# Tuning a minibinder against heat shock protein 15

The target was heat shock protein 15 from an unclassified gammaproteobacterium, and the binder was a 70-residue miniprotein. All structures and binding effects described here came from model predictions, and experiments might show otherwise.

Target sequence: MDVRLDKWLWAARFYRTRQKAISAIKGGQVQVNGQRCKPSRALSVEDRIDLSIEKYPKTVLVRQLSIQRRSAQLAQNLFEETQESIKAREIMEREKTTKKDSYRQEARPTKKQRRQIVRFKDHNLI

Starting binder sequence: SEEEEEEEAETLLAAYYILARWYLRKAEEAAREGGKDYAYYMWMGRYRAAKGEVKIEKRELERRRRRRQQ

A model of the two together, with the target as the first chain:
Amino acid sequence: MDVRLDKWLWAARFYRTRQKAISAIKGGQVQVNGQRCKPSRALSVEDRIDLSIEKYPKTVLVRQLSIQRRSAQLAQNLFEETQESIKAREIMEREKTTKKDSYRQEARPTKKQRRQIVRFKDHNLI
Amino acid sequence: SEEEEEEEAETLLAAYYILARWYLRKAEEAAREGGKDYAYYMWMGRYRAAKGEVKIEKRELERRRRRRQQ
């Protein structure tokens, strides 16, 4: 049974409509197994889907194939978020908290804010 | 255990790859939406910071793997 990526994303409730899922795929917000693909991509169980939804990245594994959009509770059975995805979100949230005051100052960019950015890069050793 | 420590290092490394890729995508979106140098510059800074963490965590993972082989 071929289950299309766009229908599966809608069935799993990542997008409210199938058209929004199609637009997200075409816009590069969705990758399957590390590659951009067509909305018609046939999915397999254990496929790895990278999503860029709202303010956070999310990576899920396909656990069940379905084209039926059911309740939010049942839709959760279609996928499982990976541990690295959960960890990435934790890192982002902690960085927001730590940099909250610094980011607000940089939201008003000045010549001094550029020096802070350079210093920040040196502390991360690139 | 050493096996658990290695798995934790692998998870952390993969997490930083996710962040680096996502920050780069945000920078590319900012450049397309209006060529806002300031927004693009901010996202690129976060991207470069996450890439630095990838480099650090790769070395740490290699170190832990060598210890398990000894």

The binder made contact mainly through its first helix. Its T11, L12, A14, A15, Y16, I18 and L19 lay along the target helix bearing Q83, E84, K87, A88, I91 and M92. Binder R21 reached target strand residues Q31 and D50, W22 sat against target S52, K55, Y56, P57 and M92, and Y23 hydrogen-bonded to target E95. From the binder's second helix, R46 touched target Y103.

Each step was compared with the baseline, meaning the best design up to that point.

## 1. A14G

Binder A14, in the first helix, rested against target E84. Glycine there outperformed the starting design in silico, and A14G entered the baseline.

G14 only grazed E84, but the binder resettled, bringing T11 against target K87 and I18 against target S85. Glycine usually costs helix stability, yet removing the methyl group may have let the neighbors fit more closely.

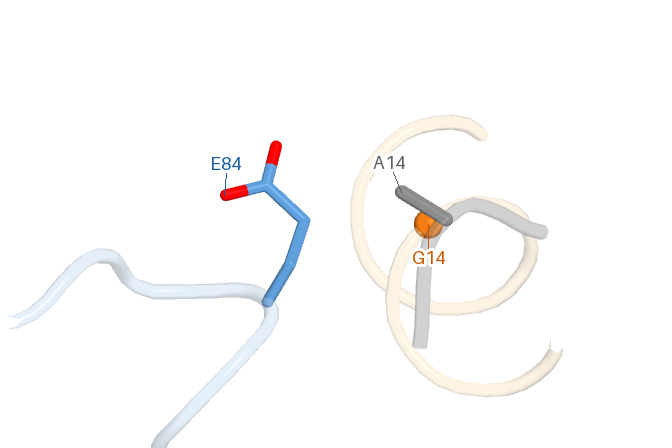
Binder A14G beside target E84, with the old side chain in gray, the new in orange and target residues in blue. Only one of the repeated predictions is pictured each time, with dashes for its possible hydrogen bonds; the text follows the consensus of the predictions, so the two can differ.

## 2. A15S/L19S/R46E

Binder A15 contacted target K87 and A88, L19 covered target A88, I91 and M92, and R46 lay near the like-charged target K99. The combination was computed to be strongly unfavorable.

S15 added target E84 and E46 formed a salt bridge with target R114, but S19 retained only M92. The binder moved, and W22 lost its hydrogen bond to target S52. Putting small polar groups on a hydrophobic patch probably outweighed the gains.

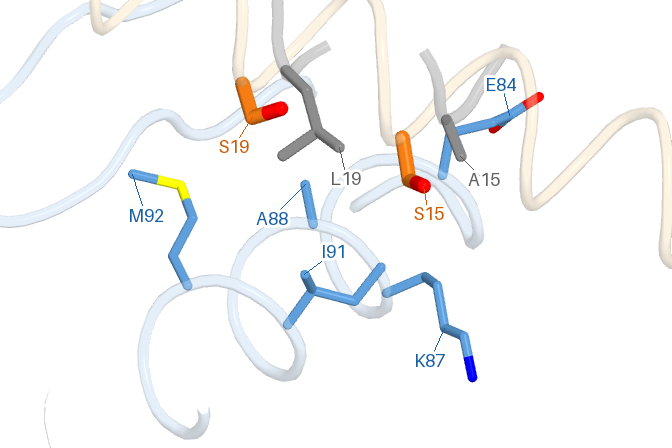
A15S/L19S near target E84, K87, A88, I91 and M92, with the old binder superimposed on the new pose.

## 3. L12W/Y23V/M42E

Binder L12 touched target K87, Y23 hydrogen-bonded to target E95, and second-helix M42 had no lasting partner. This variant underperformed badly in silico.

W12 reached target I91 as well as K87, and E42 paired with target K99, while V23 lost contact. The missing tyrosine bond or the tryptophan's bulk could have been responsible, but their effects were not separated.

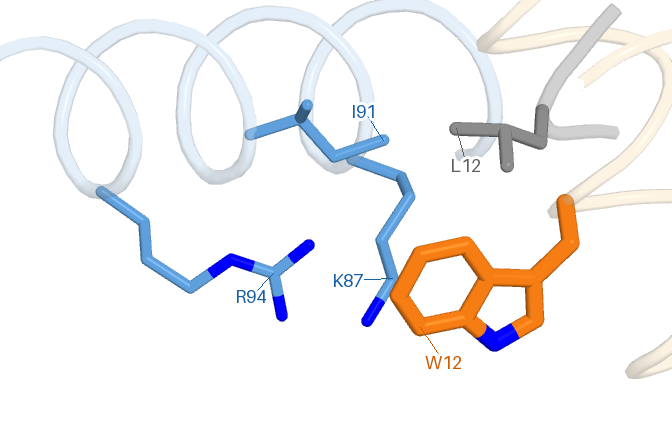
L12W with target K87, I91 and R94.

## 4. A15V/I18V/R25K

Binder A15 faced target K87 and A88, I18 nestled among target P57, E84, S85 and A88, and R25 hydrogen-bonded to the backbone of target G28. Together the substitutions were computed to be highly unfavorable.

The complex could not be modelled reliably, leaving no new contacts to interpret. Conceivably, valine crowded position 15 while underfilling position 18.

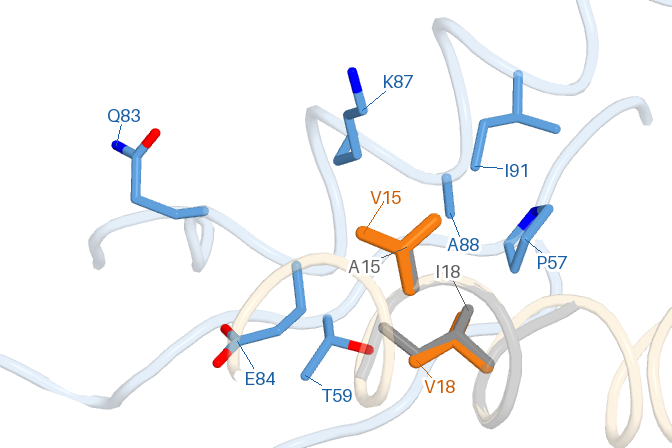
I18V/A15V overlaid on the baseline pose, near target P57, E84, K87, A88 and I91.

## 5. L19G/W22F/R25E

Binder L19 covered target A88, I91 and M92. W22 hydrogen-bonded to target S52 and lay against K55, Y56, P57 and M92, while R25 bonded to the target G28 backbone. In silico, the variant underperformed by a wide margin.

G19 merely brushed M92, F22 kept the packing without the hydrogen bond, and E25 bonded to target Q31. Stripping away the leucine's hydrophobic surface was a likely cause, though not an isolated one.

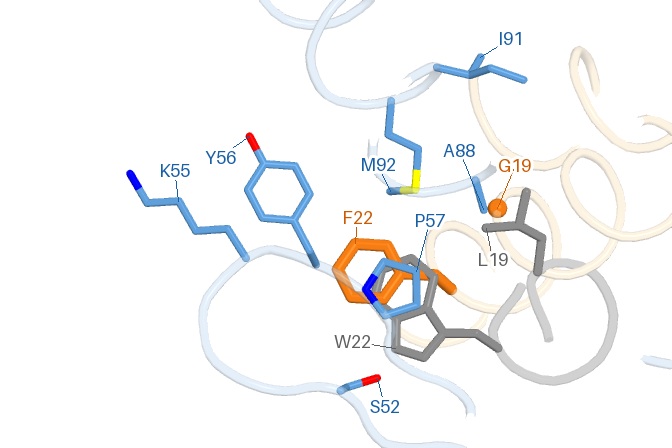
W22F/L19G with target S52, K55, Y56, P57, A88, I91 and M92.

## 6. T11I

Binder T11 met Q83, E84 and K87 on the target helix. Isoleucine performed about equally in silico, so threonine stayed.

I11 contacted Q83 and K87 in a shifted pose. Both residues are branched at the beta carbon, and the result suggested that the hydroxyl was dispensable.

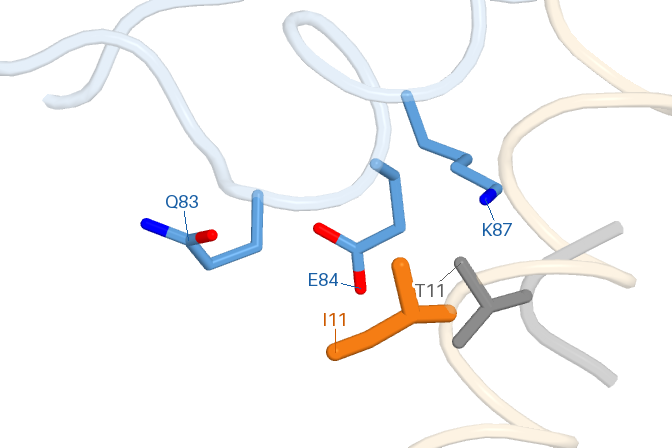
T11I with target Q83, E84 and K87.

## 7. T11N/W22L/K26H

Binder T11 touched target Q83, E84 and K87, W22 spanned target S52, K55, Y56, P57 and M92, and K26 had no consistent contact. The set was computed to be unfavorable.

N11 only skimmed its neighbors, and L22 kept just P57 and M92, losing the S52 hydrogen bond. H26 reached target K55, which apparently did not offset the thinner packing.

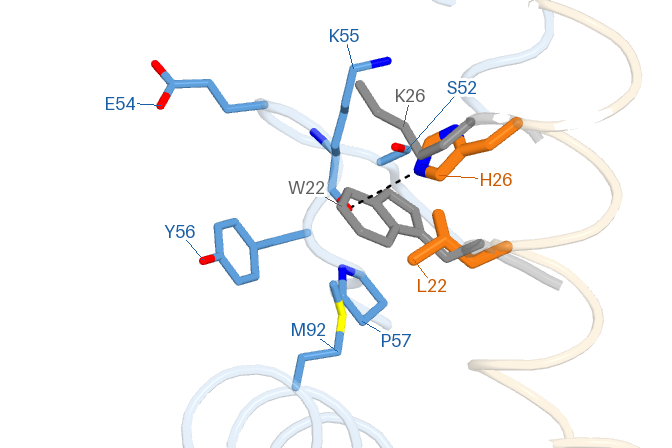
W22L/K26H with target S52, E54, K55, Y56, P57 and M92.

## 8. R25S

Binder R25 donated a hydrogen bond to the backbone of target loop residue G28. Serine was computed to be roughly neutral and was not kept.

S25 made only faint contact with target S52. The arginine's bond therefore seemed worth little, as is common where water competes for the same groups.

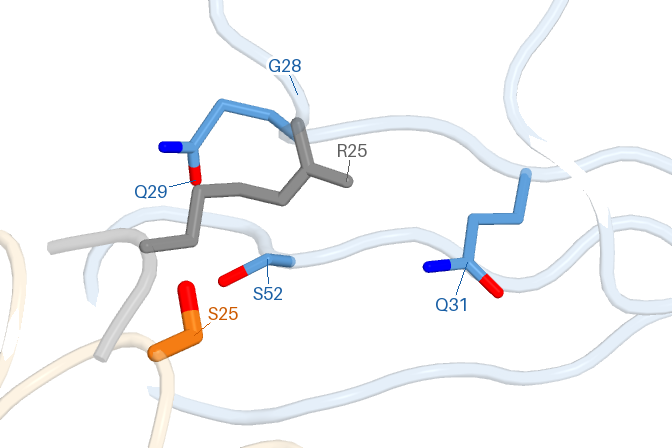
R25S with target G28, Q29, Q31 and S52.

## 9. I18R

Binder I18 sat between target P57 and the target helix residues E84, S85 and A88. Arginine here underperformed severely in silico.

R18 gained a salt bridge to target D50 and a hydrogen bond to target T59, but approached the positive target R48 and gave up the isoleucine's packing. This lone substitution suggested that the site valued a snug nonpolar fit over polar links.

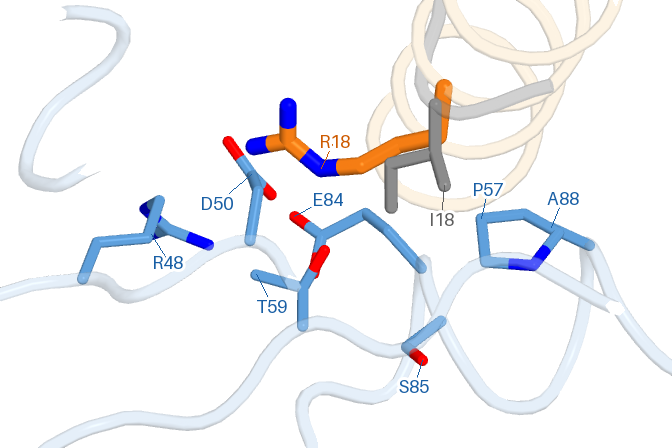
I18R with target R48, D50, P57, T59, E84, S85 and A88.

## 10. W22Y/D37S/E57S

Binder W22 hydrogen-bonded to target S52 and rested on K55, Y56, P57 and M92. Binder D37, in the loop, and E57, in the second helix, had no persistent contacts. The trio was computed to be favorable, and all of it was carried forward.

Y22 lay against Y56 and P57 and hydrogen-bonded to the K55 backbone, while neither serine engaged the target. Tyrosine may have suited this loop better, although the removal of negative charge could also have contributed.

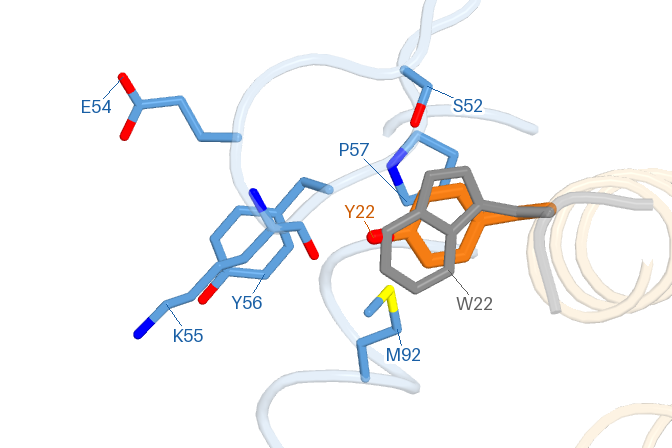
W22Y with target S52, E54, K55, Y56, P57 and M92.

## 11. G14A/R21Q/E29R

Binder G14 grazed target E84, and E29 grazed target Q29. Binder R21 formed a salt bridge with target D50 and hydrogen bonds to target Q31 and the G34 backbone. The variant underperformed the baseline in silico.

Q21 held none of those links, and R29 remained peripheral. A14 pressed on E84 again, and binder T11 lost target K87, reversing a gain from step 1. Both the lost arginine network and the restored methyl were plausible costs.

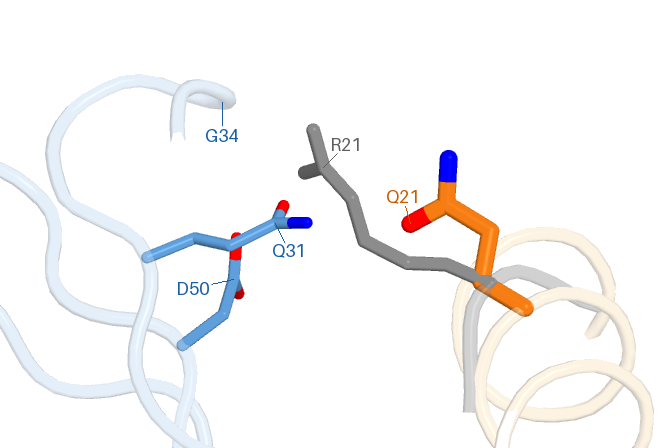
R21Q with target Q31, G34 and D50.

## 12. L19R

Binder L19 lay on the patch formed by target A88, I91 and M92. The computed effect of arginine was strongly unfavorable.

No dependable binding arrangement emerged. Burying a charge against nonpolar side chains is costly, and this single substitution supported the reading that position 19 needed hydrophobic character.

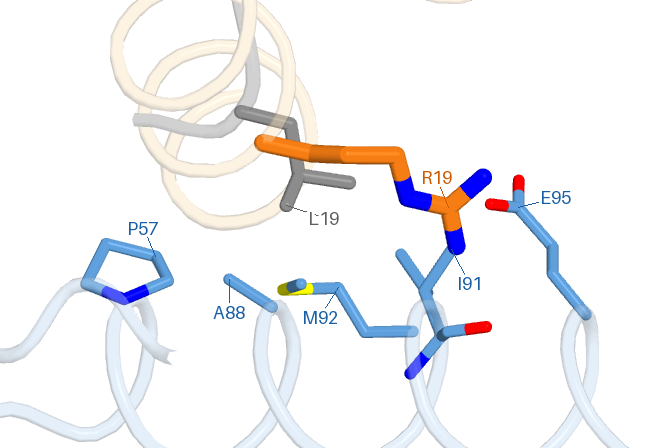
L19R overlaid on the baseline pose, with target P57, A88, I91, M92 and E95.

## 13. R21H/Y22R/R32H

Binder R21 linked target Q31, G34 and D50, Y22 engaged target K55, Y56 and P57, and R32 lightly touched target G27. These substitutions underperformed heavily in silico.

The binder's placement was too uncertain to read contacts from. Histidine is shorter than arginine and mostly uncharged, so the D50 salt bridge was probably lost along with the tyrosine's packing.

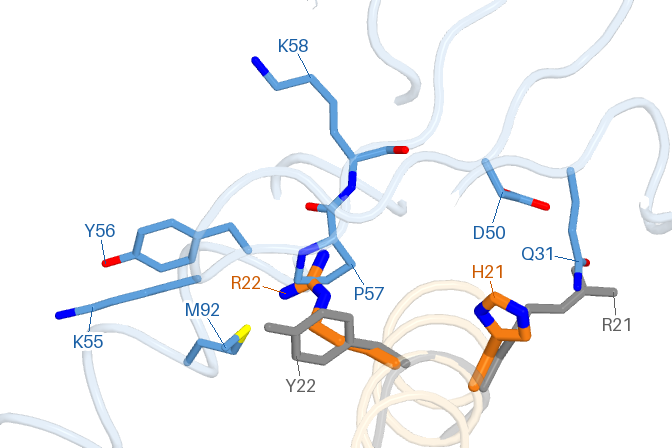
R21H/Y22R overlaid on the baseline pose, near target Q31, D50, K55, Y56 and P57.

## 14. T11I/R25F/R46K

Binder T11 contacted target Q83 and K87, R25 by now only skimmed target G28, Q29, Q31, L51 and S52, and R46 lay near the positive target K99. The variant outperformed the baseline in silico and replaced it.

I11 touched Q83, E84 and K87, F25 settled against G28, Q29 and S52, and K46 had no regular partner. Binder Y22 gained a hydrogen bond to the target Y56 backbone. Since T11I had been neutral on an earlier baseline, the new aromatic packing or relief of charge repulsion seemed the likelier explanation.

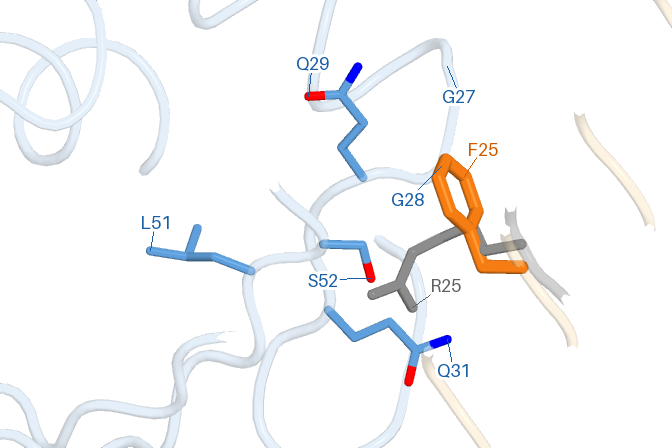
R25F with target G27, G28, Q29, Q31, L51 and S52.

## 15. G14R/F25T/Y41V

Binder G14 lightly touched target E84, F25 covered target G28, Q29 and S52, and second-helix Y41 had no stable contact. The computed outcome was unfavorable.

R14 leaned on E84 but came near the like-charged target R48. T25 only grazed G28, and V41 stayed unengaged. Crowding, repulsion and the loss of the ring may each have played a part.

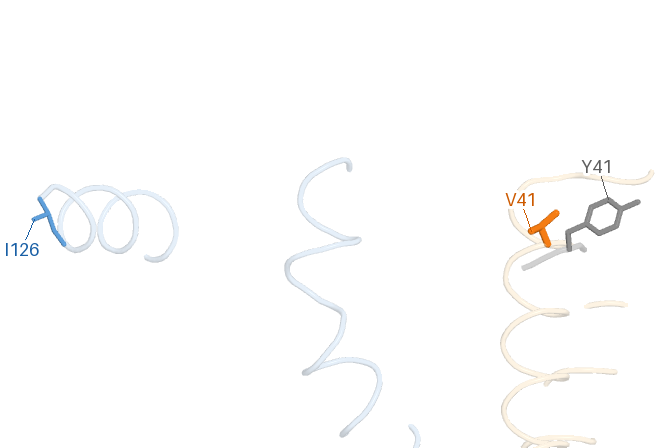
Y41V with target I126.

## 16. E10R/L19Y/Y22W

Binder E10 brushed target E84, and L19 covered target A88, I91 and M92. Y22 contacted target S52, Y56, P57 and M92 and bonded to the K55 and Y56 backbone. In silico, this combination underperformed markedly.

R10 formed a salt bridge with E84, and Y19 kept the leucine's partners while bonding to the A88 and M92 backbone. W22 still packed but made no hydrogen bonds. The contacts did not readily explain so large a drop; perhaps the bulkier rings together disturbed the fit.

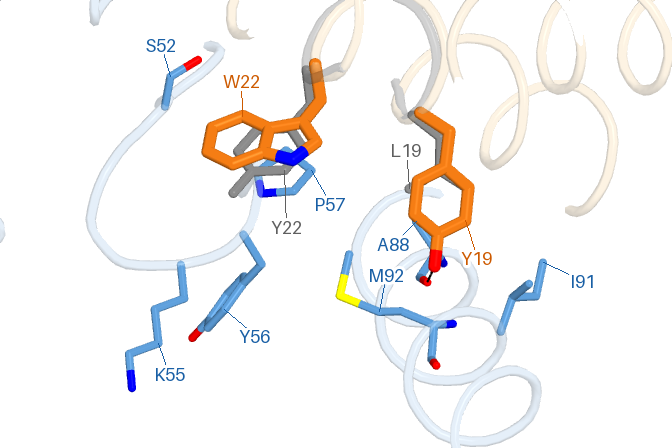
Y22W/L19Y with target S52, K55, Y56, P57, A88, I91 and M92.

## 17. E10Q

Binder E10 sat at the interface edge, just reaching target E84. Glutamine made essentially no difference in silico, and the baseline stood.

Q10 remained equally peripheral, and binder Y22 lost its bond to the target Y56 backbone. Neither that bond nor the charge at position 10 appeared decisive.

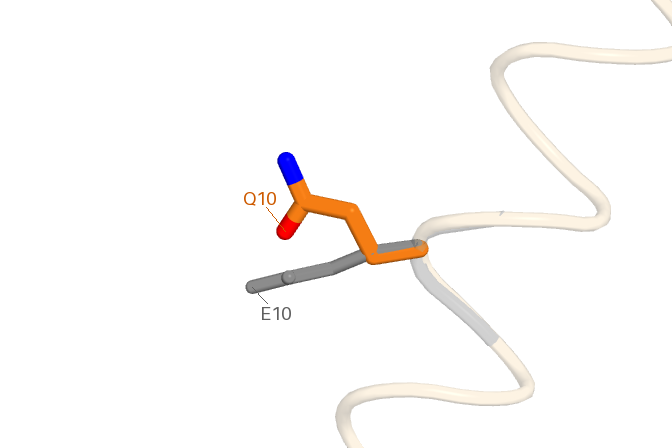
E10Q, with the old binder superimposed on the new pose and no target residue near enough to draw.

## 18. A15R/R21Y/Y38H

Binder A15 faced target K87 and A88, R21 engaged target Q31 and D50, and second-helix Y38 had no sustained contact. The set was computed to be deeply unfavorable.

The prediction gave no trustworthy complex. A long cation at position 15 may have collided with the target helix near K87, while tyrosine at 21 could not supply a salt bridge.

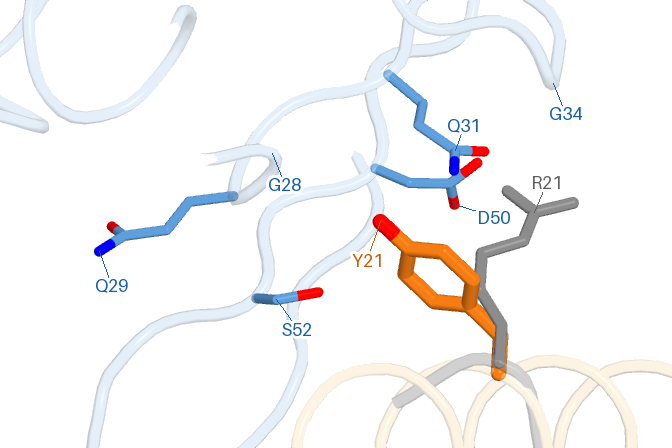
R21Y overlaid on the baseline pose, with target G28, Q29, Q31, G34, D50 and S52.

## The resulting design

The best design came from step 14 and carried T11I/A14G/W22Y/R25F/D37S/R46K/E57S. It far outperformed the starting binder in silico, and its interface was predicted with confidence.

Final binder sequence: SEEEEEEEAEILLGAYYILARYYLFKAEEAAREGGKSYAYYMWMGKYRAAKGEVKISKRELERRRRRRQQ

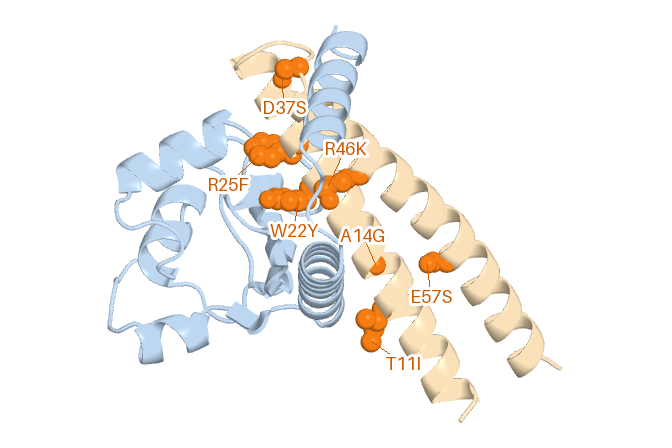
The final complex, with the target in pale blue, the binder in pale orange and the side chains that differ from the start as orange spheres.

## What this target wants

The predictions favored one binder helix carrying the interface. Its core was aliphatic: I18 against target P57, E84, S85 and A88, and L19 against target A88, I91 and M92, with Y16 also touching I91. Small residues were preferred alongside, glycine at 14 and alanine at 15, though position 15 was varied only in combinations. Position 11 accepted threonine or isoleucine.

Farther along, the predictions favored arginine at 21 for target Q31 and D50, and an aromatic able to hydrogen-bond at 22, with tyrosine in the best design. Phenylalanine at 25, against target G28, Q29 and S52, was also part of that design. The evidence for these preferences came from grouped substitutions.

The clearest thing to avoid was arginine at 18 or 19. Variants that shrank or enlarged L19, enlarged A15 or replaced R21 also fared poorly in silico, and new salt bridges did not rescue designs whose core packing had been altered.